Q: The target is a DUF1320 domain-containing protein from Cyanophyceae: MGVYCDSTDMVQLFGWHEMLELSNLADHEAQDIDAAKVEAAIAYAEAEVNSYLGKFYSLAAVANLATVPVVLTNKTADIARYQLDNLRAREDVRQRYEDALKWLAMVAKGLVDLGLPTNEPTAQGGAPDYFASDRVFTQDTLKDY

The starting minibinder is: SFDEKEKERLLKFIIQLIALRFGKDDKELIEEAKKILQELKEKSKSFEEYAKLSIEFFKELKQ

Here is the predicted structure of the unmutated complex.
């Protein structure tokens, strides 16, 4: 079961009919979403997300959040949908996947403030030097006011 | 009707997710979840309303 995304998020974002079709590409007569296939696609998507996210943010702290940032859920869902759509991916599905990877690359560089505990730029907490001026009003700094 | 078939399919889908998340061995949880999801199905006016209520139920489940 996913941390950032689950199959109900996929249904809410893309709709029942889309998820029915994507989880049953080999069986056009299927009447039920294949929950195991959807959850597997989400697991692949979250592994890919973690490979970027963990370069700047603490994955342990992210896993303990009470509320997952909606952008993280949505980007994970876009990657999972692309995995389900595989070699037959429609152009809009592929474009959203590529956009998710571009966004994740920015996250890995510390260019996206998720309001989460961070690592150092080399896989531990802390921001890179080029973000020091942009981070002068971090949550810790602002809390003193 | 079409709405009732879709609601039943969504009920089965959410039960599959509960089984994947908590394990098929927690038969008491699964049976209680089925009762609640069936009550939500009977009270809801549309598939869209049922989807909202049933997904909210699933997301509120904690280990």
């Amino acid at each position: 079961m996913g941390v950032y995304c689950d199959s109900t998020d996929m249904v809410q974002l893309f709709g029942w009919h889309e998820m029915l079709e994507l989880s049953n590409l080999a069986d056009h007569e299927a009447q039920d979403i294949d929950a195991a296939k959807v959850e597997a696609a989400i697991a692949y998507a979250e592994a890919e997300v973690n490979s970027y996210l963990g370069k700047f943010y603490s994955l342990a702290a992210v896993a303990n959040l009470a509320t997952v940032p909606v952008v993280l859920t949505n980007k994970t869902a876009d990657i999972a949908r692309y995995q389900l759509d595989n070699l037959r991916a429609r152009e809009d599905v592929r474009q959203r996947y590529e956009d998710a990877l571009k966004w994740l690359a920015m996250v890995a560089k510390g260019l996206v403030d998720l309001g989460l505990p961070t690592n150092e730029p080399t896989a531990q907490g802390g921001a890179p030097d080029y973000f020091a001026s942009d981070r002068v009003f971090t949550q810790d700094t602002l809390k003193d006011y | 009707s079409f709405d009732e078939k879709e609601k039943e399919r969504l009920l089965k889908f959410i039960i599959q997710l509960i089984a994947l998340r908590f394990g098929k061995d927690d038969k008491e949880l699964i049976e209680e979840a089925k009762k609640i999801l069936q009550e939500l199905k009977e009270k809801s006016k549309s598939f869209e309303e049922y989807a909202k209520l049933s997904i909210e139920f699933f997301k509120e489940l904690k280990q």

A: All the structures and binding effects discussed here come from computer prediction, not laboratory measurement.

Q: Tell me whether L17E/K59E affects how the binder binds the target.

A: It seems to: predicted binding weakens sharply, and the binder has no reliable pose. Its Leu17, in helix 1, packed against the target's Met1, Ser7 and Glu39. Its Lys59, in helix 3, formed salt bridges with the target's Asp6 and Asp9 and a hydrogen bond to Thr8. Both new glutamates would face acidic groups, so repulsion is a likely cause.

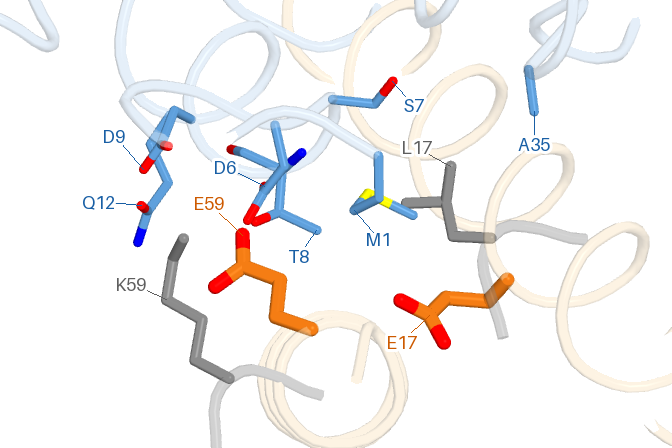
L17E/K59E laid onto the earlier pose near target Met1, Asp6 and Asp9, with old side chains gray, new ones orange and target residues blue. Only one of the repeated predictions is pictured each time, with dashes for its possible hydrogen bonds; the discussion ignores those that don't recur across predictions.

Q: If we make F13L/K59M, do we lose affinity?

A: Yes, predicted affinity falls steeply, with no convincing pose. The binder's Phe13, in helix 1, nestled among the target's Ser7, Val11, Trp16, Ile33 and Ala35. Leucine probably fills that space less well, and methionine cannot replace Lys59's salt bridges. Either swap could be responsible.

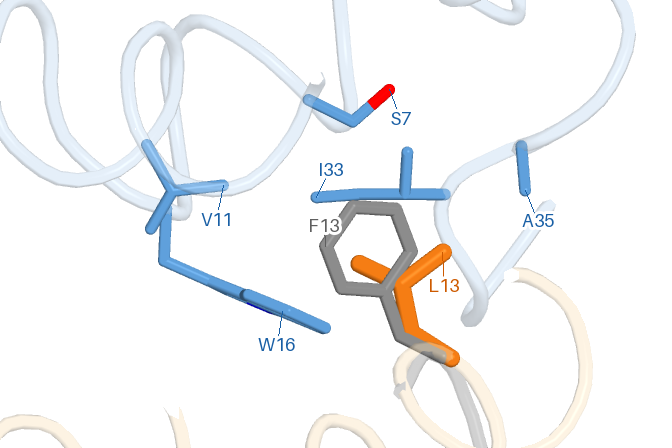
F13L overlaid on the earlier pose, among target Val11, Trp16 and Ile33.

Q: Does R9S/L10M/L20I weaken or strengthen binding to the target?

A: It strengthens predicted binding greatly, making this the best design so far. All three swaps lie in helix 1. Ser9 keeps Arg9's contact with the target's Trp16 and its hydrogen bond to the Gln31 backbone, but trades the bond to Gln31's side chain for one to Asp32. Met10 rests on Trp16 as leucine did, and Ile20 adds the target's Met1 to its Ala35 contact. The binder's Gln16 also gains hydrogen bonds to the backbone of target Ile33 and Ala35. The helix may sit more snugly, though no swap can be credited alone.

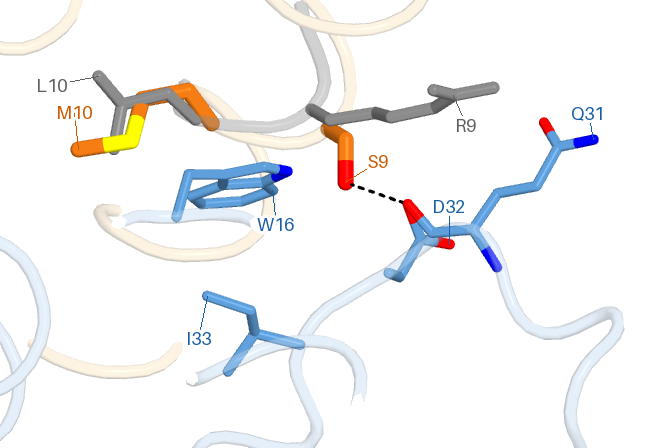
R9S/L10M beside target Trp16, Gln31 and Asp32.

Q: Tell me whether M10K/K12N changes binding.

A: It seems to: modelled binding is much weaker. The binder's Lys10 still lies against the target's Trp16, but puts a charge where methionine offered a nonpolar surface. Nearby, Asn12 replaces Lys12's salt bridge to the target's Asp32 with a hydrogen bond and packing. Either change could contribute.

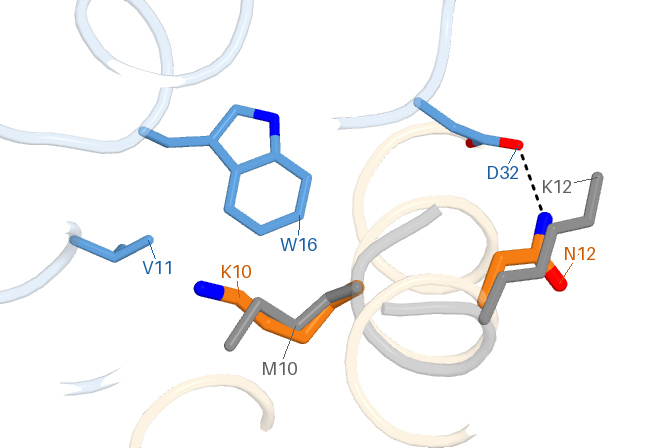
M10K/K12N with target Val11, Trp16 and Asp32.

Q: If we make I14A/F58A, does affinity drop?

A: Yes, computed affinity drops heavily, and the binder's placement becomes uncertain. Its Ile14 only grazed the target's Thr8, while Phe58, in helix 3, covered Met1 and Thr8. Alanines remove much of that nonpolar bulk and may also loosen packing between the binder's own helices.

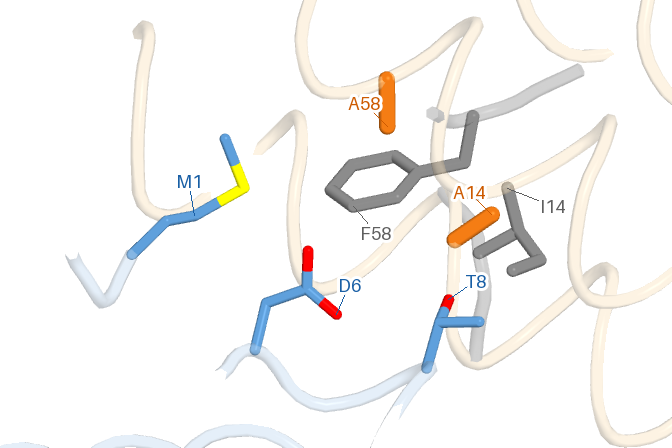
I14A/F58A near target Met1, Asp6 and Thr8.

Q: Does S9L/I20N weaken or strengthen binding?

A: It weakens predicted binding severely, leaving no dependable pose. Leucine lacks the hydroxyl of the binder's Ser9, which hydrogen bonded to the target's Gln31 backbone and Asp32. Asparagine puts a polar amide where Ile20 met the target's Met1 and Ala35. Both plausibly mismatch their surroundings.

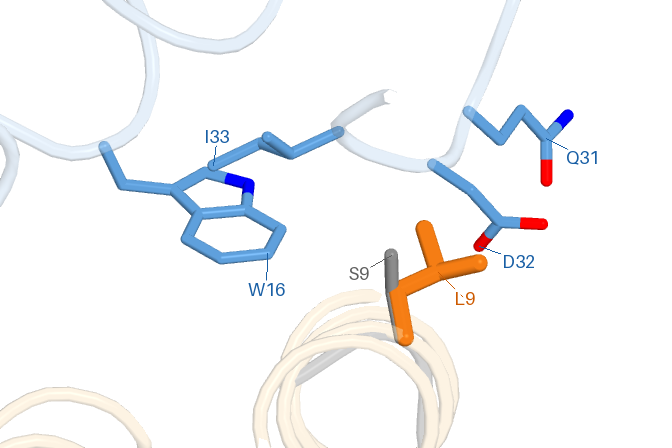
S9L overlaid on the earlier pose, beside target Trp16, Gln31 and Asp32.

Q: Tell me whether F13I/L17F/K59N affects binding.

A: It seems to: predicted binding is far poorer, with no clear docking position. The binder loses Phe13's ring beside the target's Val11 and Trp16, and Lys59's charge beside Asp6 and Asp9. Phenylalanine may also crowd the space Leu17 occupied against the target's Met1, Ser7, Ala35 and Glu39.

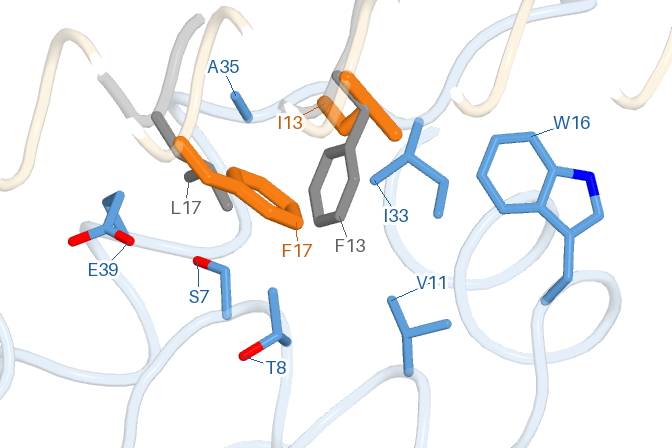
F13I/L17F among target Ser7, Val11, Trp16 and Glu39.

Q: If we make F47H/F58V/K59R, do we lose affinity?

A: Yes, modelled affinity falls a long way, and no pose is trustworthy. In helix 3, histidine is more polar than Phe47, which leaned on the target's Trp16, and valine is smaller than Phe58 over Met1 and Thr8. Arginine preserves Lys59's charge, so the lost phenylalanines are the likelier cause, though this variant cannot clear arginine.

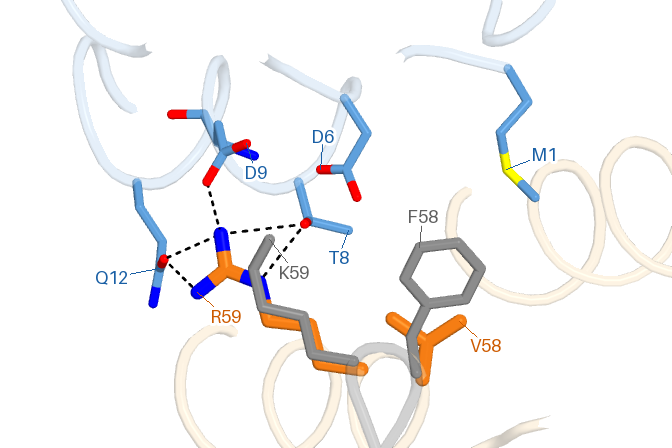
F58V/K59R facing target Met1, Asp6, Thr8 and Asp9.

Q: Does K12E/F13D weaken or strengthen binding?

A: It weakens computed binding drastically, and the pose is unresolved. The binder's Glu12 would face the target's Asp32 with a like charge instead of a salt bridge. Asp13 would bury a carboxylate in the largely nonpolar space that held phenylalanine, which is usually costly.

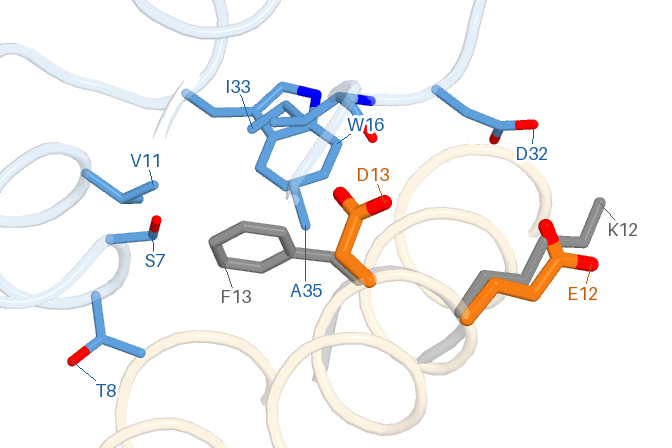
K12E/F13D overlaid on the earlier pose, near target Val11, Trp16 and Asp32.

Q: Tell me whether F13I/L17Y/R21T affects binding.

A: It seems to: expected binding is much weaker, without a credible pose. These swaps run along one face of helix 1. Isoleucine lacks Phe13's broad ring, tyrosine may be too large for Leu17's site by the target's Ser7, and threonine may not reach the target's Met1 as Arg21 did. Their effects cannot be separated.

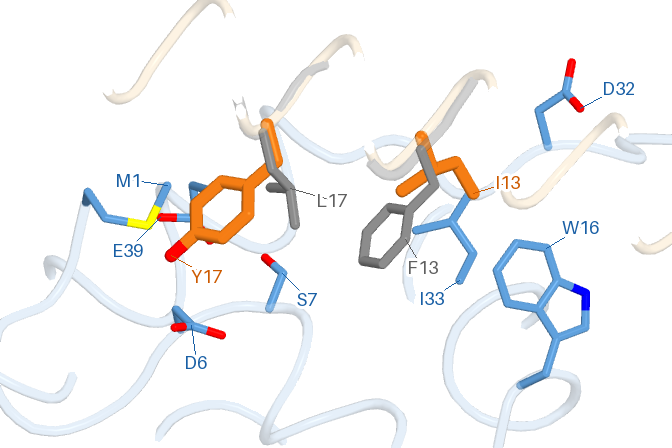
F13I/L17Y overlaid on the earlier pose, near target Met1, Ser7 and Trp16.

Q: If we make K12N/F58S, does affinity fall?

A: Yes, predicted affinity falls, though less drastically. The binder's Asn12 again gives up the salt bridge for a hydrogen bond to the target's Asp32. Ser58 only brushes Thr8, where phenylalanine covered both Thr8 and Met1. Elsewhere, the binder's Met10 and Phe13 leave the target's Trp16, and Ile20 leaves Met1. New contacts, from binder Glu6 and Ser9 to Trp16 and from Phe13 to Thr8, apparently don't compensate.

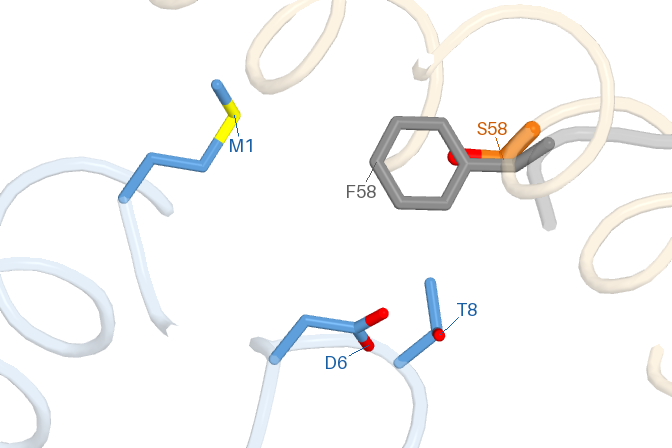
F58S beside target Met1, Asp6 and Thr8.

Q: Does F2R/K5R/A51Q weaken or strengthen binding?

A: It strengthens predicted binding, and becomes the best design so far. None of these binder positions had a steady target contact. Now Arg2 grazes the target's His17, Arg5 lies against Gln31, and Gln51, in helix 3, reaches Val11. These side chains seem to widen the interface enough to outweigh the binder's Phe58 slipping off the target's Met1.

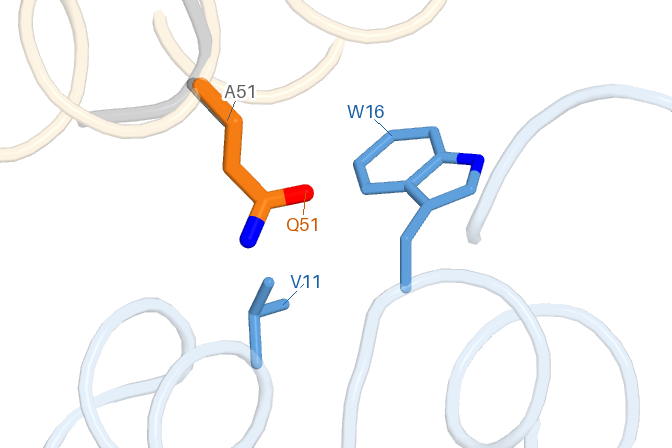
A51Q next to target Val11 and Trp16.

Q: Tell me whether E8K/Q16D affects binding.

A: It seems to: modelled binding improves, giving a new best design so far. Neither glutamate nor lysine at binder position 8 touches the target steadily. Asp16 only skims the target's Ala35, where glutamine packed, and the binder's Lys12 goes from a salt bridge with Asp32 to simple packing. The contacts don't explain this gain.

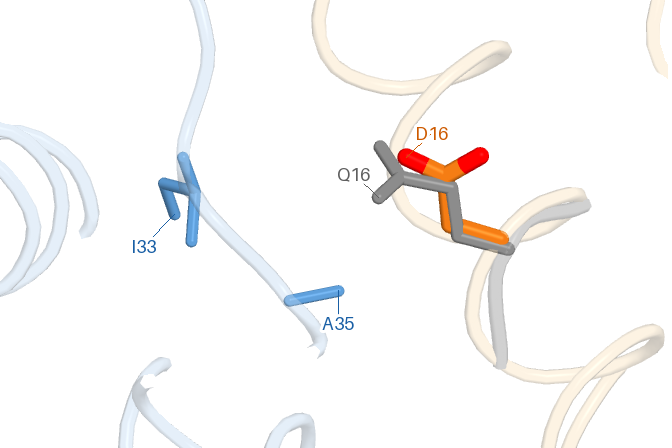
Q16D near target Ile33 and Ala35.

Q: If we make K12E/F13N/F47K, do we lose affinity?

A: Yes, predicted affinity plunges, and the binder finds no settled pose. Its Phe13 and Phe47 both packed against the target's Trp16, and polar replacements would strip away that aromatic cover. Glu12 may also repel the target's Asp32, which lysine rested against.

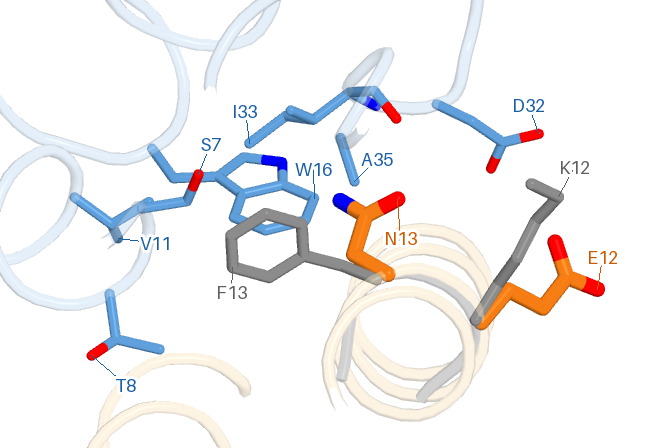
K12E/F13N overlaid on the earlier pose, around target Trp16, Asp32 and Ile33.

Q: Does I20A/I55E/K59D weaken or strengthen binding?

A: It weakens computed binding greatly. The binder's Ala20 loses isoleucine's contacts with the target's Ala35 and Glu39. Glu55 keeps Ile55's packing on the target's Thr8 and Gln12, adding a hydrogen bond to Gln12. Asp59, however, replaces lysine's salt bridges and hydrogen bond with a negative charge near the target's Asp6. The binder's Leu17 and Gln51 also leave target Met1 and Val11, respectively. Repulsion and lost packing probably both matter.

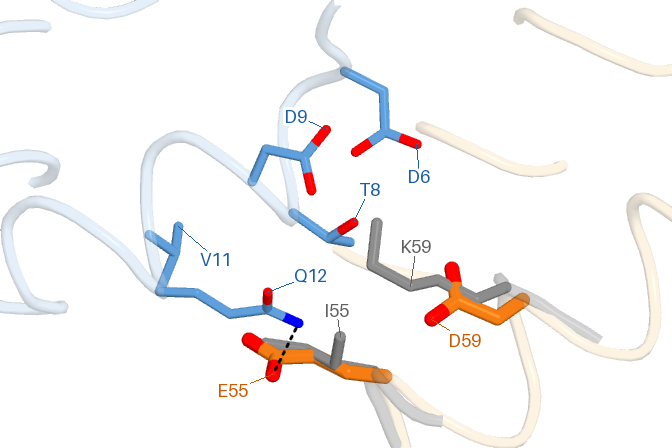
I55E/K59D facing target Asp6, Thr8, Asp9 and Gln12.

Q: Tell me whether F13M/L17E affects binding.

A: It seems to: predicted binding deteriorates sharply, with no reliable placement. Methionine is nonpolar but lacks the flat, rigid shape of the binder's Phe13. Glutamate again puts a negative charge where Leu17 met the target's Met1, Ser7 and acidic Glu39. Either could unseat helix 1.

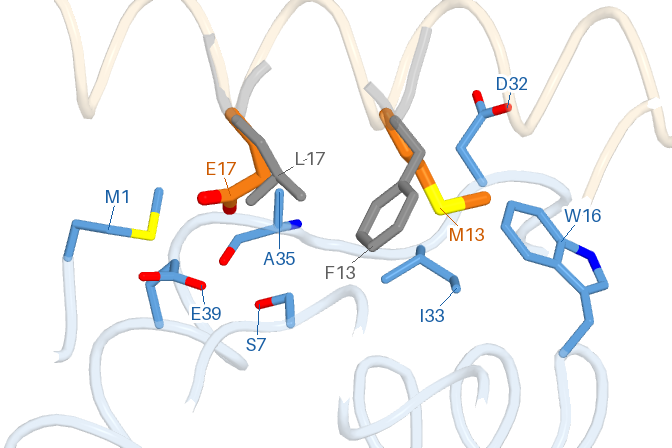
F13M/L17E overlaid on the earlier pose, near target Ser7, Trp16 and Glu39.

Q: If we make L17I/K62S, do we lose affinity?

A: No, predicted affinity is roughly kept, and the best design so far stays unchanged. The binder's Ile17 holds the target's Ser7 but loses Met1 and Glu39, while Ser62 gives up Lys62's salt bridge to Asp6. Binder Glu6 loses a hydrogen bond to target His17, and Arg21 leaves Met1. New contacts may offset this: the binder's Arg5 and Arg21 hydrogen bond to the target's Gln31 and Gly2 backbone, respectively, and Ile20 meets Ala36.

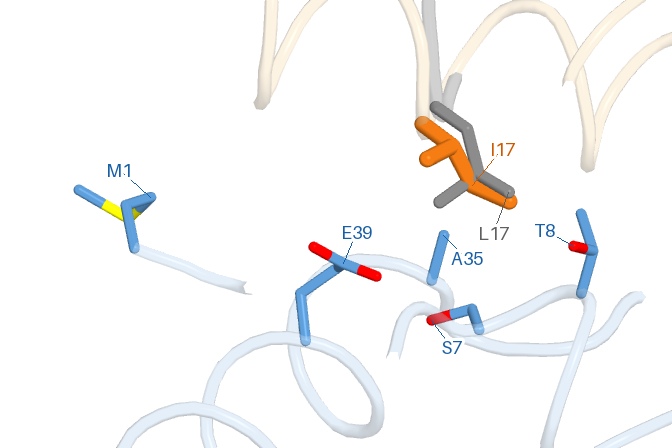
L17I among target Met1, Ser7 and Glu39.

Q: Does M10Y/K12Y/F58T weaken or strengthen binding?

A: It weakens modelled binding substantially, leaving the pose in doubt. Bulky tyrosines may not fit where the binder's Met10 met the target's Trp16 and Lys12 met Asp32. Threonine also removes Phe58's ring from beside the target's Thr8.

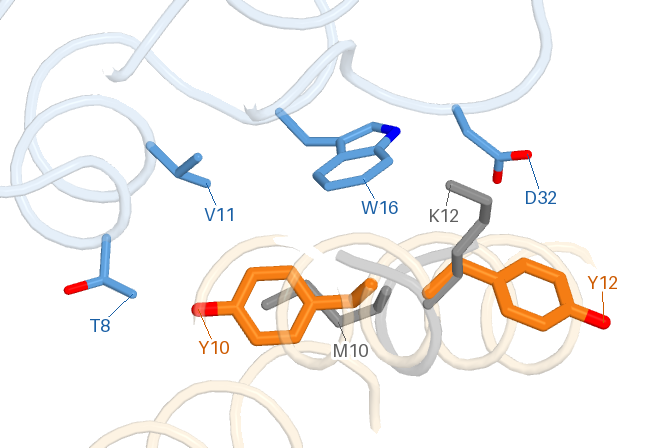
M10Y/K12Y near target Val11, Trp16 and Asp32.

Q: Which design is best overall?

A: The one carrying R9S/L10M/L20I, F2R/K5R/A51Q and E8K/Q16D, which has a confidently modelled interface and is predicted to bind far better than the start: SRDEREKKSMLKFIIDLIAIRFGKDDKELIEEAKKILQELKEKSKSFEEYQKLSIEFFKELKQ

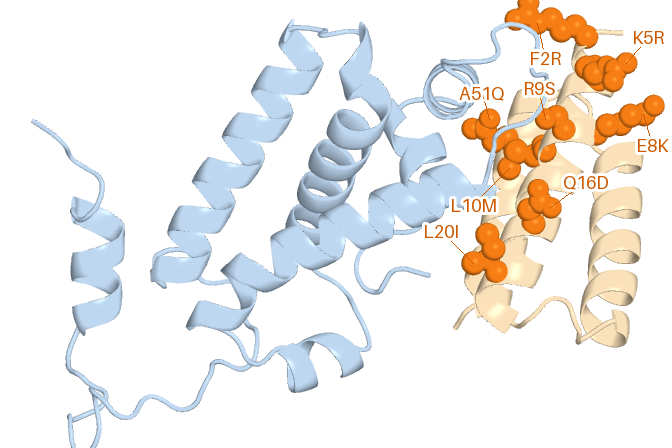
The final complex, with the target pale blue, the binder pale orange and side chains that differ from the start as orange spheres.

Q: What does this target want from a binder?

A: The predictions favor a nonpolar center with well-matched polar edges, although the swaps always came in groups, so each position's role is inferred. In helix 1, they favor aromatic Phe13 among the target's Val11, Trp16, Ile33 and Ala35, flanked by Met10 on Trp16, leucine or isoleucine at 17 by Ser7, and Ile20 on Ala35. Small, polar Ser9 suits the target's Gln31 and Asp32, as Lys12 suits Asp32.

In helix 3, they favor Phe47 on the target's Trp16, Gln51 on Val11, Ile55 on Thr8 and Gln12, and Phe58 over Met1 and Thr8. Positively charged Lys59 complements the target's Asp6 and Asp9, while Lys62's salt bridge looks more dispensable.

The predictions disfavor replacing the binder's Phe13, shrinking Phe58, putting aromatic rings at 17 or polar groups at 47, and placing acids at 12, 17 or 59, opposite the target's own carboxylates.